# Designing a minibinder against transcription factor E

A glycine in a loop of the target, with no side chain to shield it, offers its backbone to an approaching binder. Beside it lie strands bearing hydrophobic side chains, bordered by charged residues. The target is the HTH TFE/IIEalpha-type domain of transcription factor E from Staphylothermus marinus, and the binder is a helical protein of 92 residues. All structures and binding changes here are computed predictions, not experimental observations.

Target sequence: MYGEKAKKVLLHIIRSGGIVAEETLGKDIGMKSNEARKILQQLADEAILRYKTGRVGDKTLHLWILNIDQIE

Starting binder: MERLLKIFEKNGGSEGYSSFFRYVISVRKDGNNIREIFEFLKENFSPREFRYILYVLRYSSKGFSEKTKDEEELEIAKEILELIEEFMKELN

Predicted complex (target, then binder):
């Protein structure tokens, strides 16, 4: 069960083209960063999203991508 | 990919840009080298997925440039678009 907040996060990602940086997601949908991260992880645990991380300068990129190739 | 892109163009693209595009803008405004973002994307996604991401960013750059009045962000959007075209050329 995804709950209303999980639906909000997923719809935002879909409307954004299937890719979102964690750093802007919470501000865009009015959610605290730790709360948004938990929901993103739940969606990734169900293979709805994929997670990628890396370094850009002195910043850490936290990227969440809709898992389009596994949707039938 | 076509269905997701169509949804983006109808629902998100009419405001002109994705949230990831805005993140790239903010990284550049902080003085970081955004080419590193594109190199990360190239290394971590299949060519097909990377091409899709570039397309979303290109669509966003054009829409953003039509709507923003911030000269600094316009310059950054041009820089982003040039990088997109460079990496698109490498994919072909």
């Amino acid at each position: 069960m995804y709950g209303e907040k999980a639906k909000k996060v997923l719809l935002h990602i879909i409307r954004s083209g299937g890719i979102v940086a964690e750093e802007t997601l919470g501000k865009d949908i009015g959610m605290k960063s730790n709360e948004a991260r938990k929901i993103l992880q739940q969606l990734a645990d169900e293979a709805i999203l994929r997670y990628k991380t890396g370094r850009v300068g002195d910043k850490t990129l936290h990227l969440w991508i809709l898992n389009i190739d596994q949707i039938e | 990919m076509e269905r997701l892109l169509k949804i983006f163009e109808k629902n998100g693209g009419s405001e002109g840009y994705s949230s990831f595009f805005r993140y790239v803008i903010s990284v550049r405004k902080d003085g970081n080298n955004i080419r590193e973002i594109f190199e990360f994307l190239k290394e971590n996604f299949s060519p097909r997925e990377f091409r899709y991401i570039l397309y979303v960013l290109r669509y966003s750059s054009k829409g953003f440039s039509e709507k923003t009045k911030d000269e600094e962000e316009l310059e950054i959007a041009k820089e982003i678009l040039e990088l997109i075209e460079e990496f698109m050329k490498e994919l072909n």

That glycine, target Gly17, initially hydrogen-bonds to binder Tyr52. The binder's Phe20, Tyr23, Phe40 and Phe45 cover the target's strands, while its Arg22, Asp30 and Glu49 form salt bridges with target Asp28, Lys59 and Arg50, respectively. Every substitution is in the binder, and each variant is made from, and compared with, the best design so far.

## Variant 1

The combined F8Y, N11Q, N32R and E43D change is predicted to be neutral for binding. In the binder's first helix, Tyr8 reaches target Arg15 as Gln11 draws away from it. Binder Arg32 hydrogen-bonds to the backbone of target Val56 but brings positive charge near target Lys59. Gains and costs may cancel, and the starting design stays.

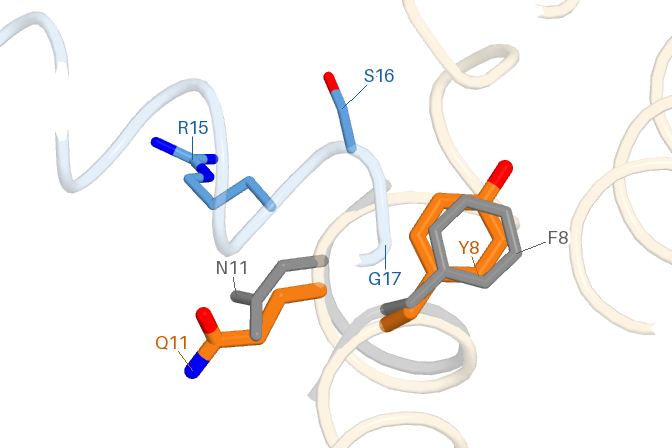
F8Y and N11Q beside target Arg15, Ser16 and Gly17, with old side chains gray, new ones orange and target residues blue. In every panel, a dashed line is a polar contact in that particular model; the description keeps to bonds found in a majority of the models.

## Variant 2

Basically, I7L, S18Y, F40T and Y52N push predicted binding far downward. No reliable bound arrangement emerges, so only the old contacts offer clues. Binder Phe40, in the third helix, lies across target Lys52, Thr53, Gly54 and Leu61, a surface that small, polar threonine probably cannot cover.

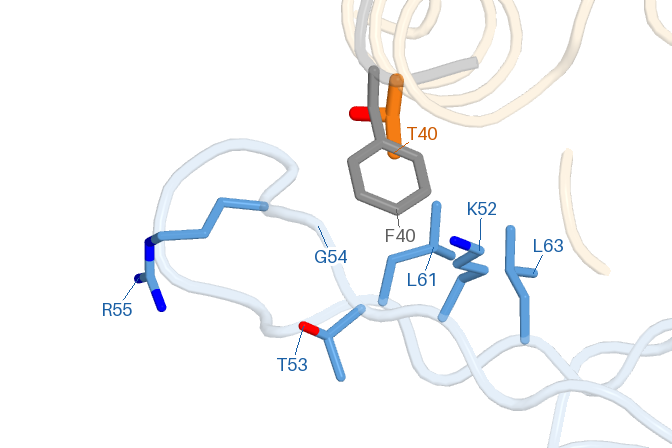
F40T beside target Lys52, Thr53, Gly54 and Leu61.

## Variant 3

M1K, I37F, F45V and E49Y likely make the binder slightly looser, according to the prediction. Binder Val45 keeps target Ile65 but loses the phenylalanine's contacts with target Lys52 and Leu63. Binder Tyr49 trades the salt bridge for hydrogen bonds to the backbone of target Gly17 and Gly18, which may not quite repay the losses.

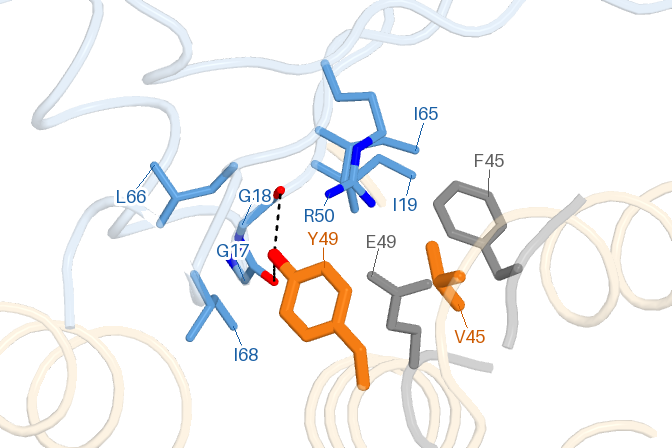
E49Y and F45V near target Gly17, Gly18, Arg50 and Ile65.

## Variant 4

The R22A, N32Y, E36A and Y52H change is neutral for modelled binding. The alanines give up a salt bridge to target Asp28 and a hydrogen bond to target Gly57. Binder Tyr32 perhaps compensates, resting against target Val56 and Lys59 and hydrogen-bonding to Asp58. Binder His52 preserves the bond to target Gly17.

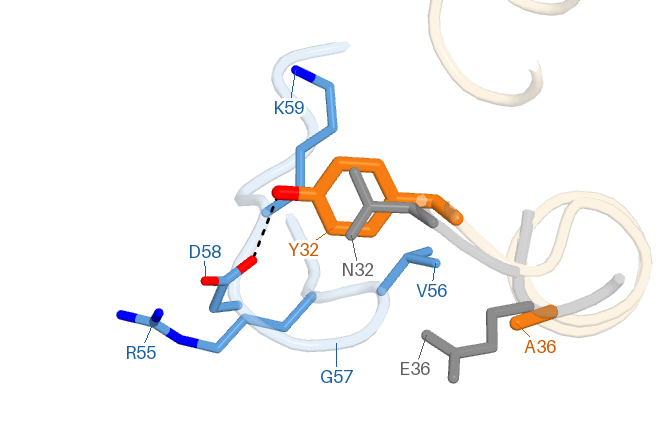
N32Y and E36A along target Val56 to Lys59.

## Variant 5

R22M, N32K, Y52H and K67E push computed binding sharply downward. The binder cannot be placed with confidence, leaving the cause unclear. Methionine cannot form the salt bridge to target Asp28, but the previous variant tolerates both that loss and Y52H.

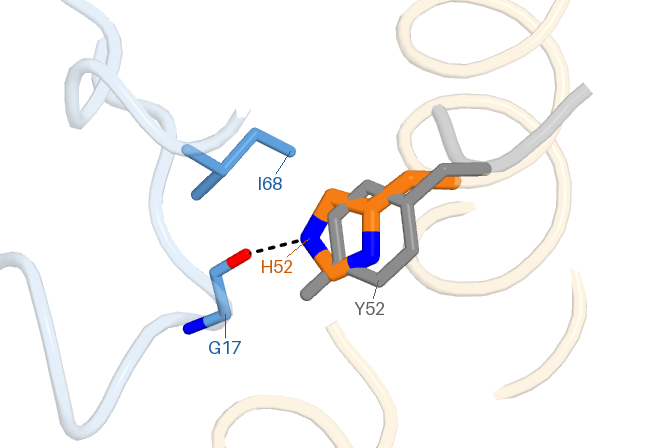
Y52H beside target Gly17 and Ile68.

## Variant 6

N32G and T68V are expected to make the binder neither tighter nor looser. Both sit in binder loops: Asn32 only grazes target Val56 to Lys59, and position 68 has no lasting target contact, so there seems little to lose. The starting design remains the best so far.

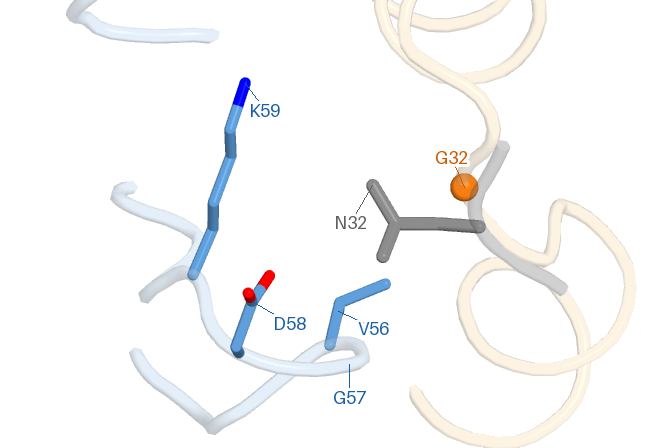
N32G opposite target Val56 to Lys59.

## Variant 7

The N32L, I34L, Y52H and K67R change helps predicted binding. Binder Leu32 settles against target Val56 and Lys59, whose hydrocarbon portions plausibly suit leucine, and binder Phe40 gains target Val56 and Leu63. Binder His52 keeps its hydrogen bond, while Asp30 loses its salt bridge, and Leu34 and Arg67 stay off the target. No substitution can be credited alone, and all four carry forward.

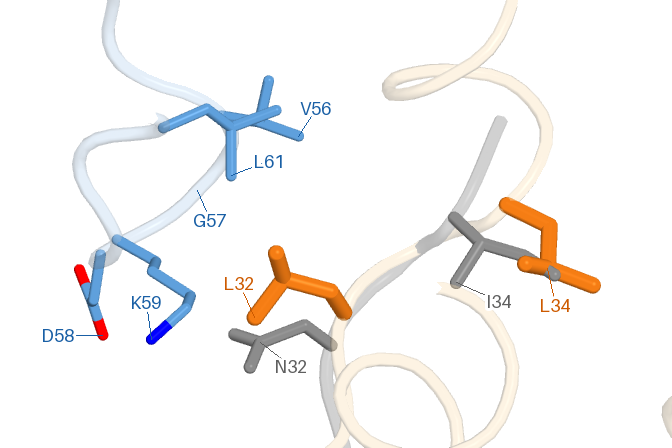
N32L and I34L with target Val56, Lys59 and Leu61.

## Variant 8

Basically, E2S, S19T, R58L and E82S push modelled binding upward. Only binder Thr19, in the second helix, meets the target, leaning on its Asp28, which serine merely brushes. The added methyl group may improve the fit, though the other substitutions could act through the binder's fold or charge. All four are kept.

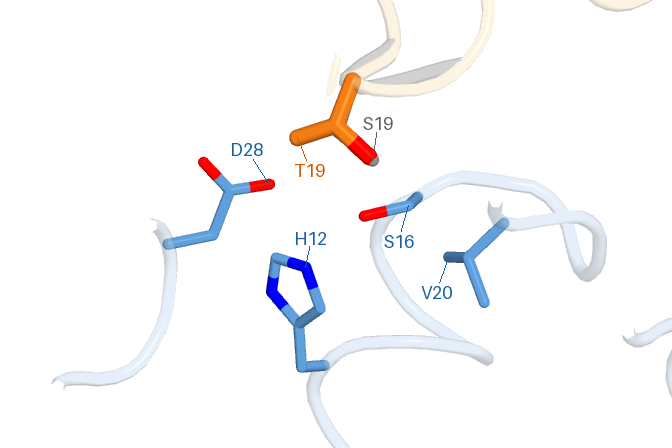
S19T among target His12, Ser16, Val20 and Asp28.

## Variant 9

R3G, N11Y, E36H and F40L likely make a much looser binder, by prediction, than the best design so far. Binder Leu40 touches target Gly54 and Arg55 but lacks the ring's reach to Val56, Leu61 and Leu63, suggesting that hydrophobicity alone is insufficient. Binder positions 3 and 11 also release target Glu72 and Arg15.

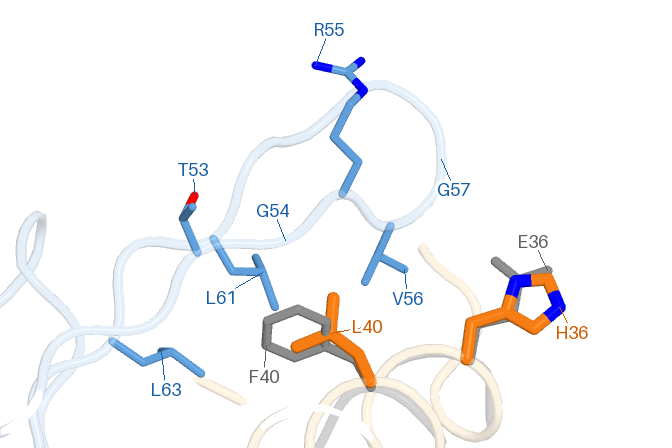
F40L and E36H near target Gly54, Val56, Leu61 and Leu63.

## Variant 10

The R3K, T19S, L32Q and H52Y change hurts computed binding. Binder Ser19 and Gln32 gain hydrogen bonds to target Asp28 and the Asp58 backbone. However, binder position 32 leaves target Val56, position 3 leaves target Glu72, and binder Leu4 leaves target Ile14, Gly17 and Gly18. Hydrogen bonds compete with water and may not offset this lost packing.

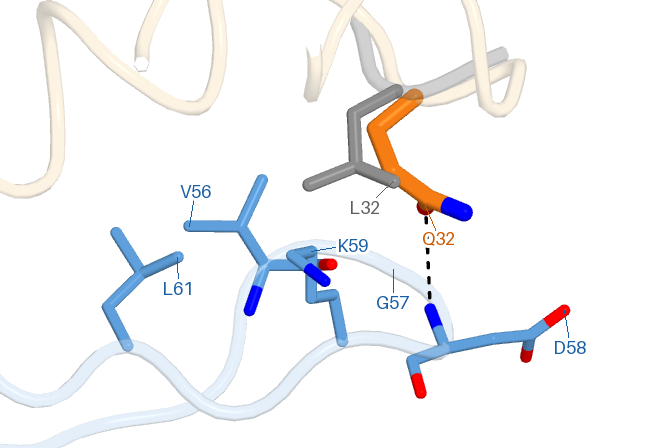
L32Q beside target Val56, Asp58 and Lys59.

## Variant 11

I7R, L32P, Y55E and K62R push predicted binding steeply downward. There is no trustworthy complex to inspect. Arginine puts a charge where binder Ile7 meets hydrophobic target Ile14 in the starting design, and proline may distort the loop facing target Val56, but both explanations are conjecture.

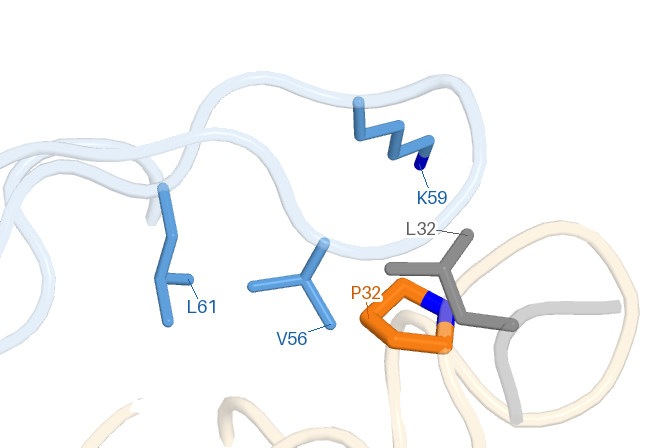
L32P with target Val56, Lys59 and Leu61.

## Variant 12

S18Y, T19Y, V27Y and E49Y are expected to make the binder far looser. Binder Tyr19 adds target His12, and binder Tyr27 adds target Val56 and Leu61. Binder Tyr49 bonds to the target backbone at Gly18 and Leu66 but forfeits the bridge to target Arg50. The whole binder shifts, suggesting that the rings do not fit together in the original arrangement.

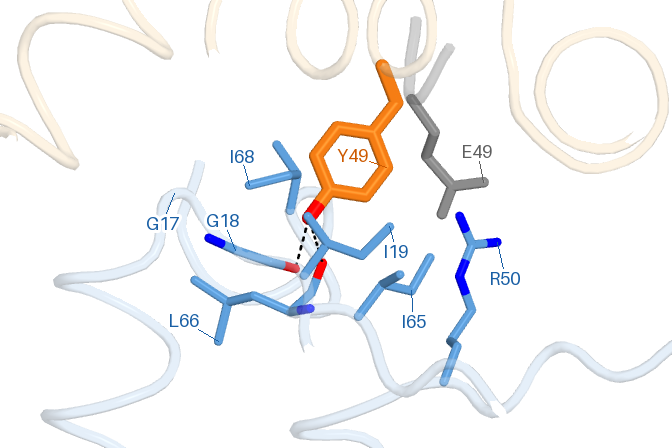
E49Y near target Gly18, Arg50, Ile65 and Leu66.

## Variant 13

The F20L, I37V, F40V and H52W change greatly hurts modelled binding. Binder Leu20 keeps target Ile19 but loses Val20 and Leu63, while binder Val40 loses target Thr53, Leu61 and Leu63. Binder Trp52 still bonds to target Gly17, so thinner coverage of the strands is the likelier cause.

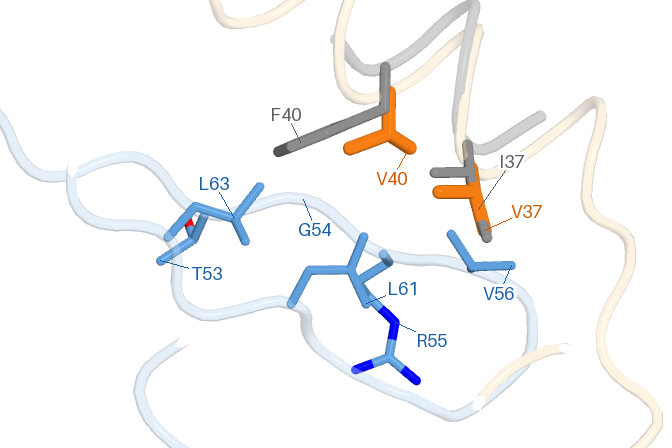
F40V and I37V near target Gly54, Val56, Leu61 and Leu63.

## Variant 14

Basically, R3H, T19W, V27W and N44Q push computed binding far downward. Binder Trp19 spans target His12 and Asp28, and binder Trp27 reaches target Ala21, Leu61 and Leu63. Meanwhile binder Phe20 loses target Leu63, so the large rings may displace existing packing.

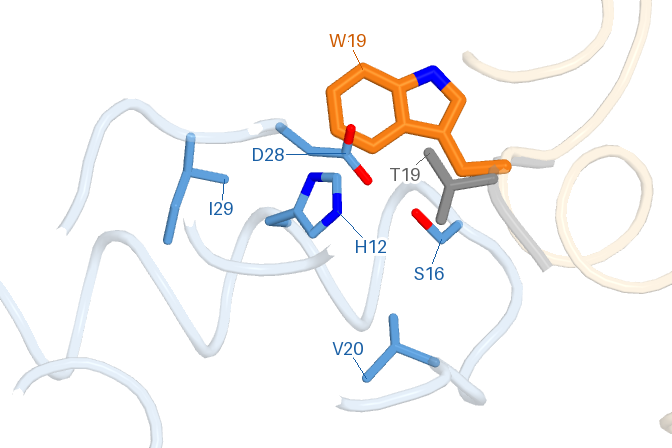
T19W among target His12, Ser16, Val20 and Asp28.

## Variant 15

K6R, T19S, L32N and I84A likely leave predicted binding neither tighter nor looser. Binder Ser19 hydrogen-bonds to target Asp28, and binder Asn32 again only skims the target. Reverting both costs little here, which cautions against crediting earlier gains to Thr19 or Leu32 alone. Variant 8 remains the best design so far.

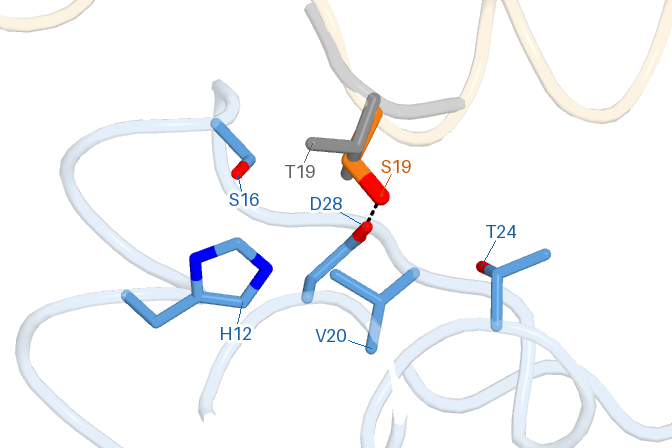
T19S near target Ser16, Thr24 and Asp28.

## Variant 16

The V27L and M88L change slightly helps predicted binding. In the second helix, binder Leu27 keeps valine's contact with target Lys59 and extends to target Leu61, while binder Asp30 regains its salt bridge. Binder Leu88 makes no persistent target contact, so the modest hydrophobic extension at 27 is the plausible, though not isolated, cause. Both carry forward.

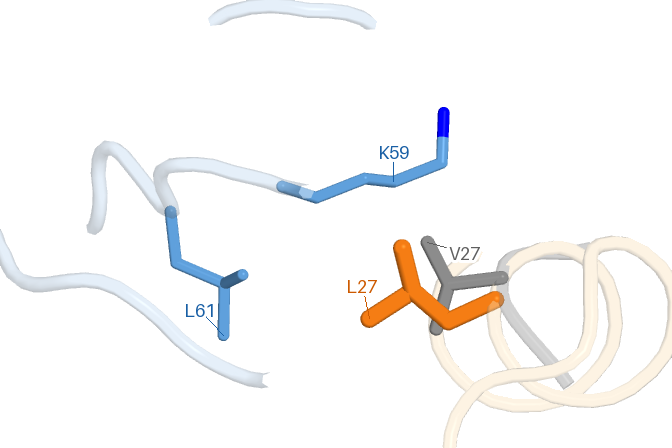
V27L beside target Lys59 and Leu61.

## Variant 17

Basically, K6R, T19S, R22M and L32R push modelled binding nowhere. Binder Arg32 forms a salt bridge with target Asp58, and binder Ser19 hydrogen-bonds to target Ser16. Binder Leu27 loses target Lys59 and Leu61, perhaps cancelling those gains. These substitutions are not kept.

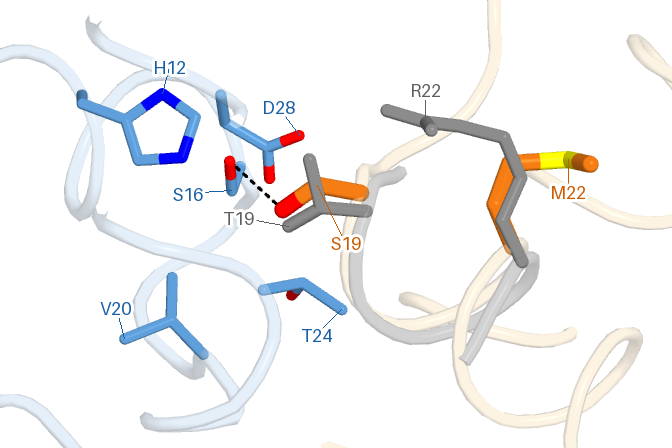
T19S and R22M near target Ser16, Thr24 and Asp28.

## The final design

Variant 16 is the overall best, with far better predicted binding than the start and a confidently modelled interface. It carries E2S, S19T, V27L, N32L, I34L, Y52H, R58L, K67R, E82S and M88L.

Final binder: MSRLLKIFEKNGGSEGYSTFFRYVISLRKDGLNLREIFEFLKENFSPREFRHILYVLLYSSKGFSERTKDEEELEIAKEILSLIEEFLKELN

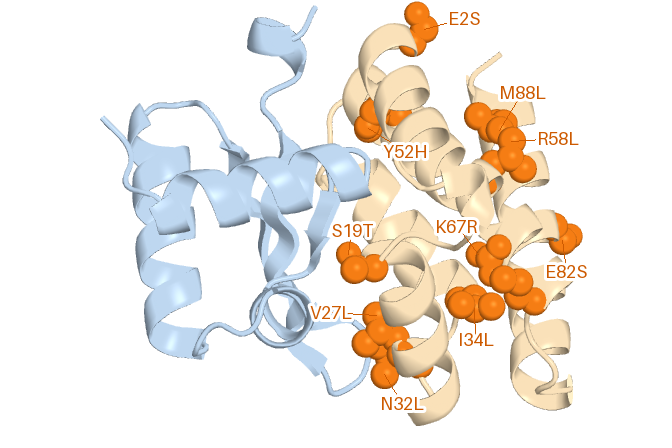
The final complex, with the target pale blue, the binder pale orange and side chains that differ from the start as orange spheres.

## What this target wants

The predictions favor aromatic coverage of the target's strands: binder Phe20 on target Ile19, Val20 and Leu63, binder Tyr23 on target Ala21, binder Phe40 on target Thr53, Gly54, Val56 and Leu61, and binder Phe45 on target Lys52, Leu63 and Ile65. Every variant that shrinks Phe40 fares far worse, although always alongside other substitutions.

Around this core, they favor moderate sizes, with threonine or serine at binder position 19 and leucine at 27. Position 32 accepts leucine and several alternatives. At binder position 52, histidine, tyrosine and tryptophan all hydrogen-bond to target Gly17, with histidine present in the best designs. At the rim, binder Asp30 pairs with target Lys59, binder Glu49 with target Arg50, and binder Arg48 with target Asp69 and Glu72.

The predictions disfavor trimming the core phenylalanines or placing bulky rings at both 19 and 27, and both variants replacing binder Glu49 with tyrosine lose ground. New contacts seem to help most when the aromatic core stays in place.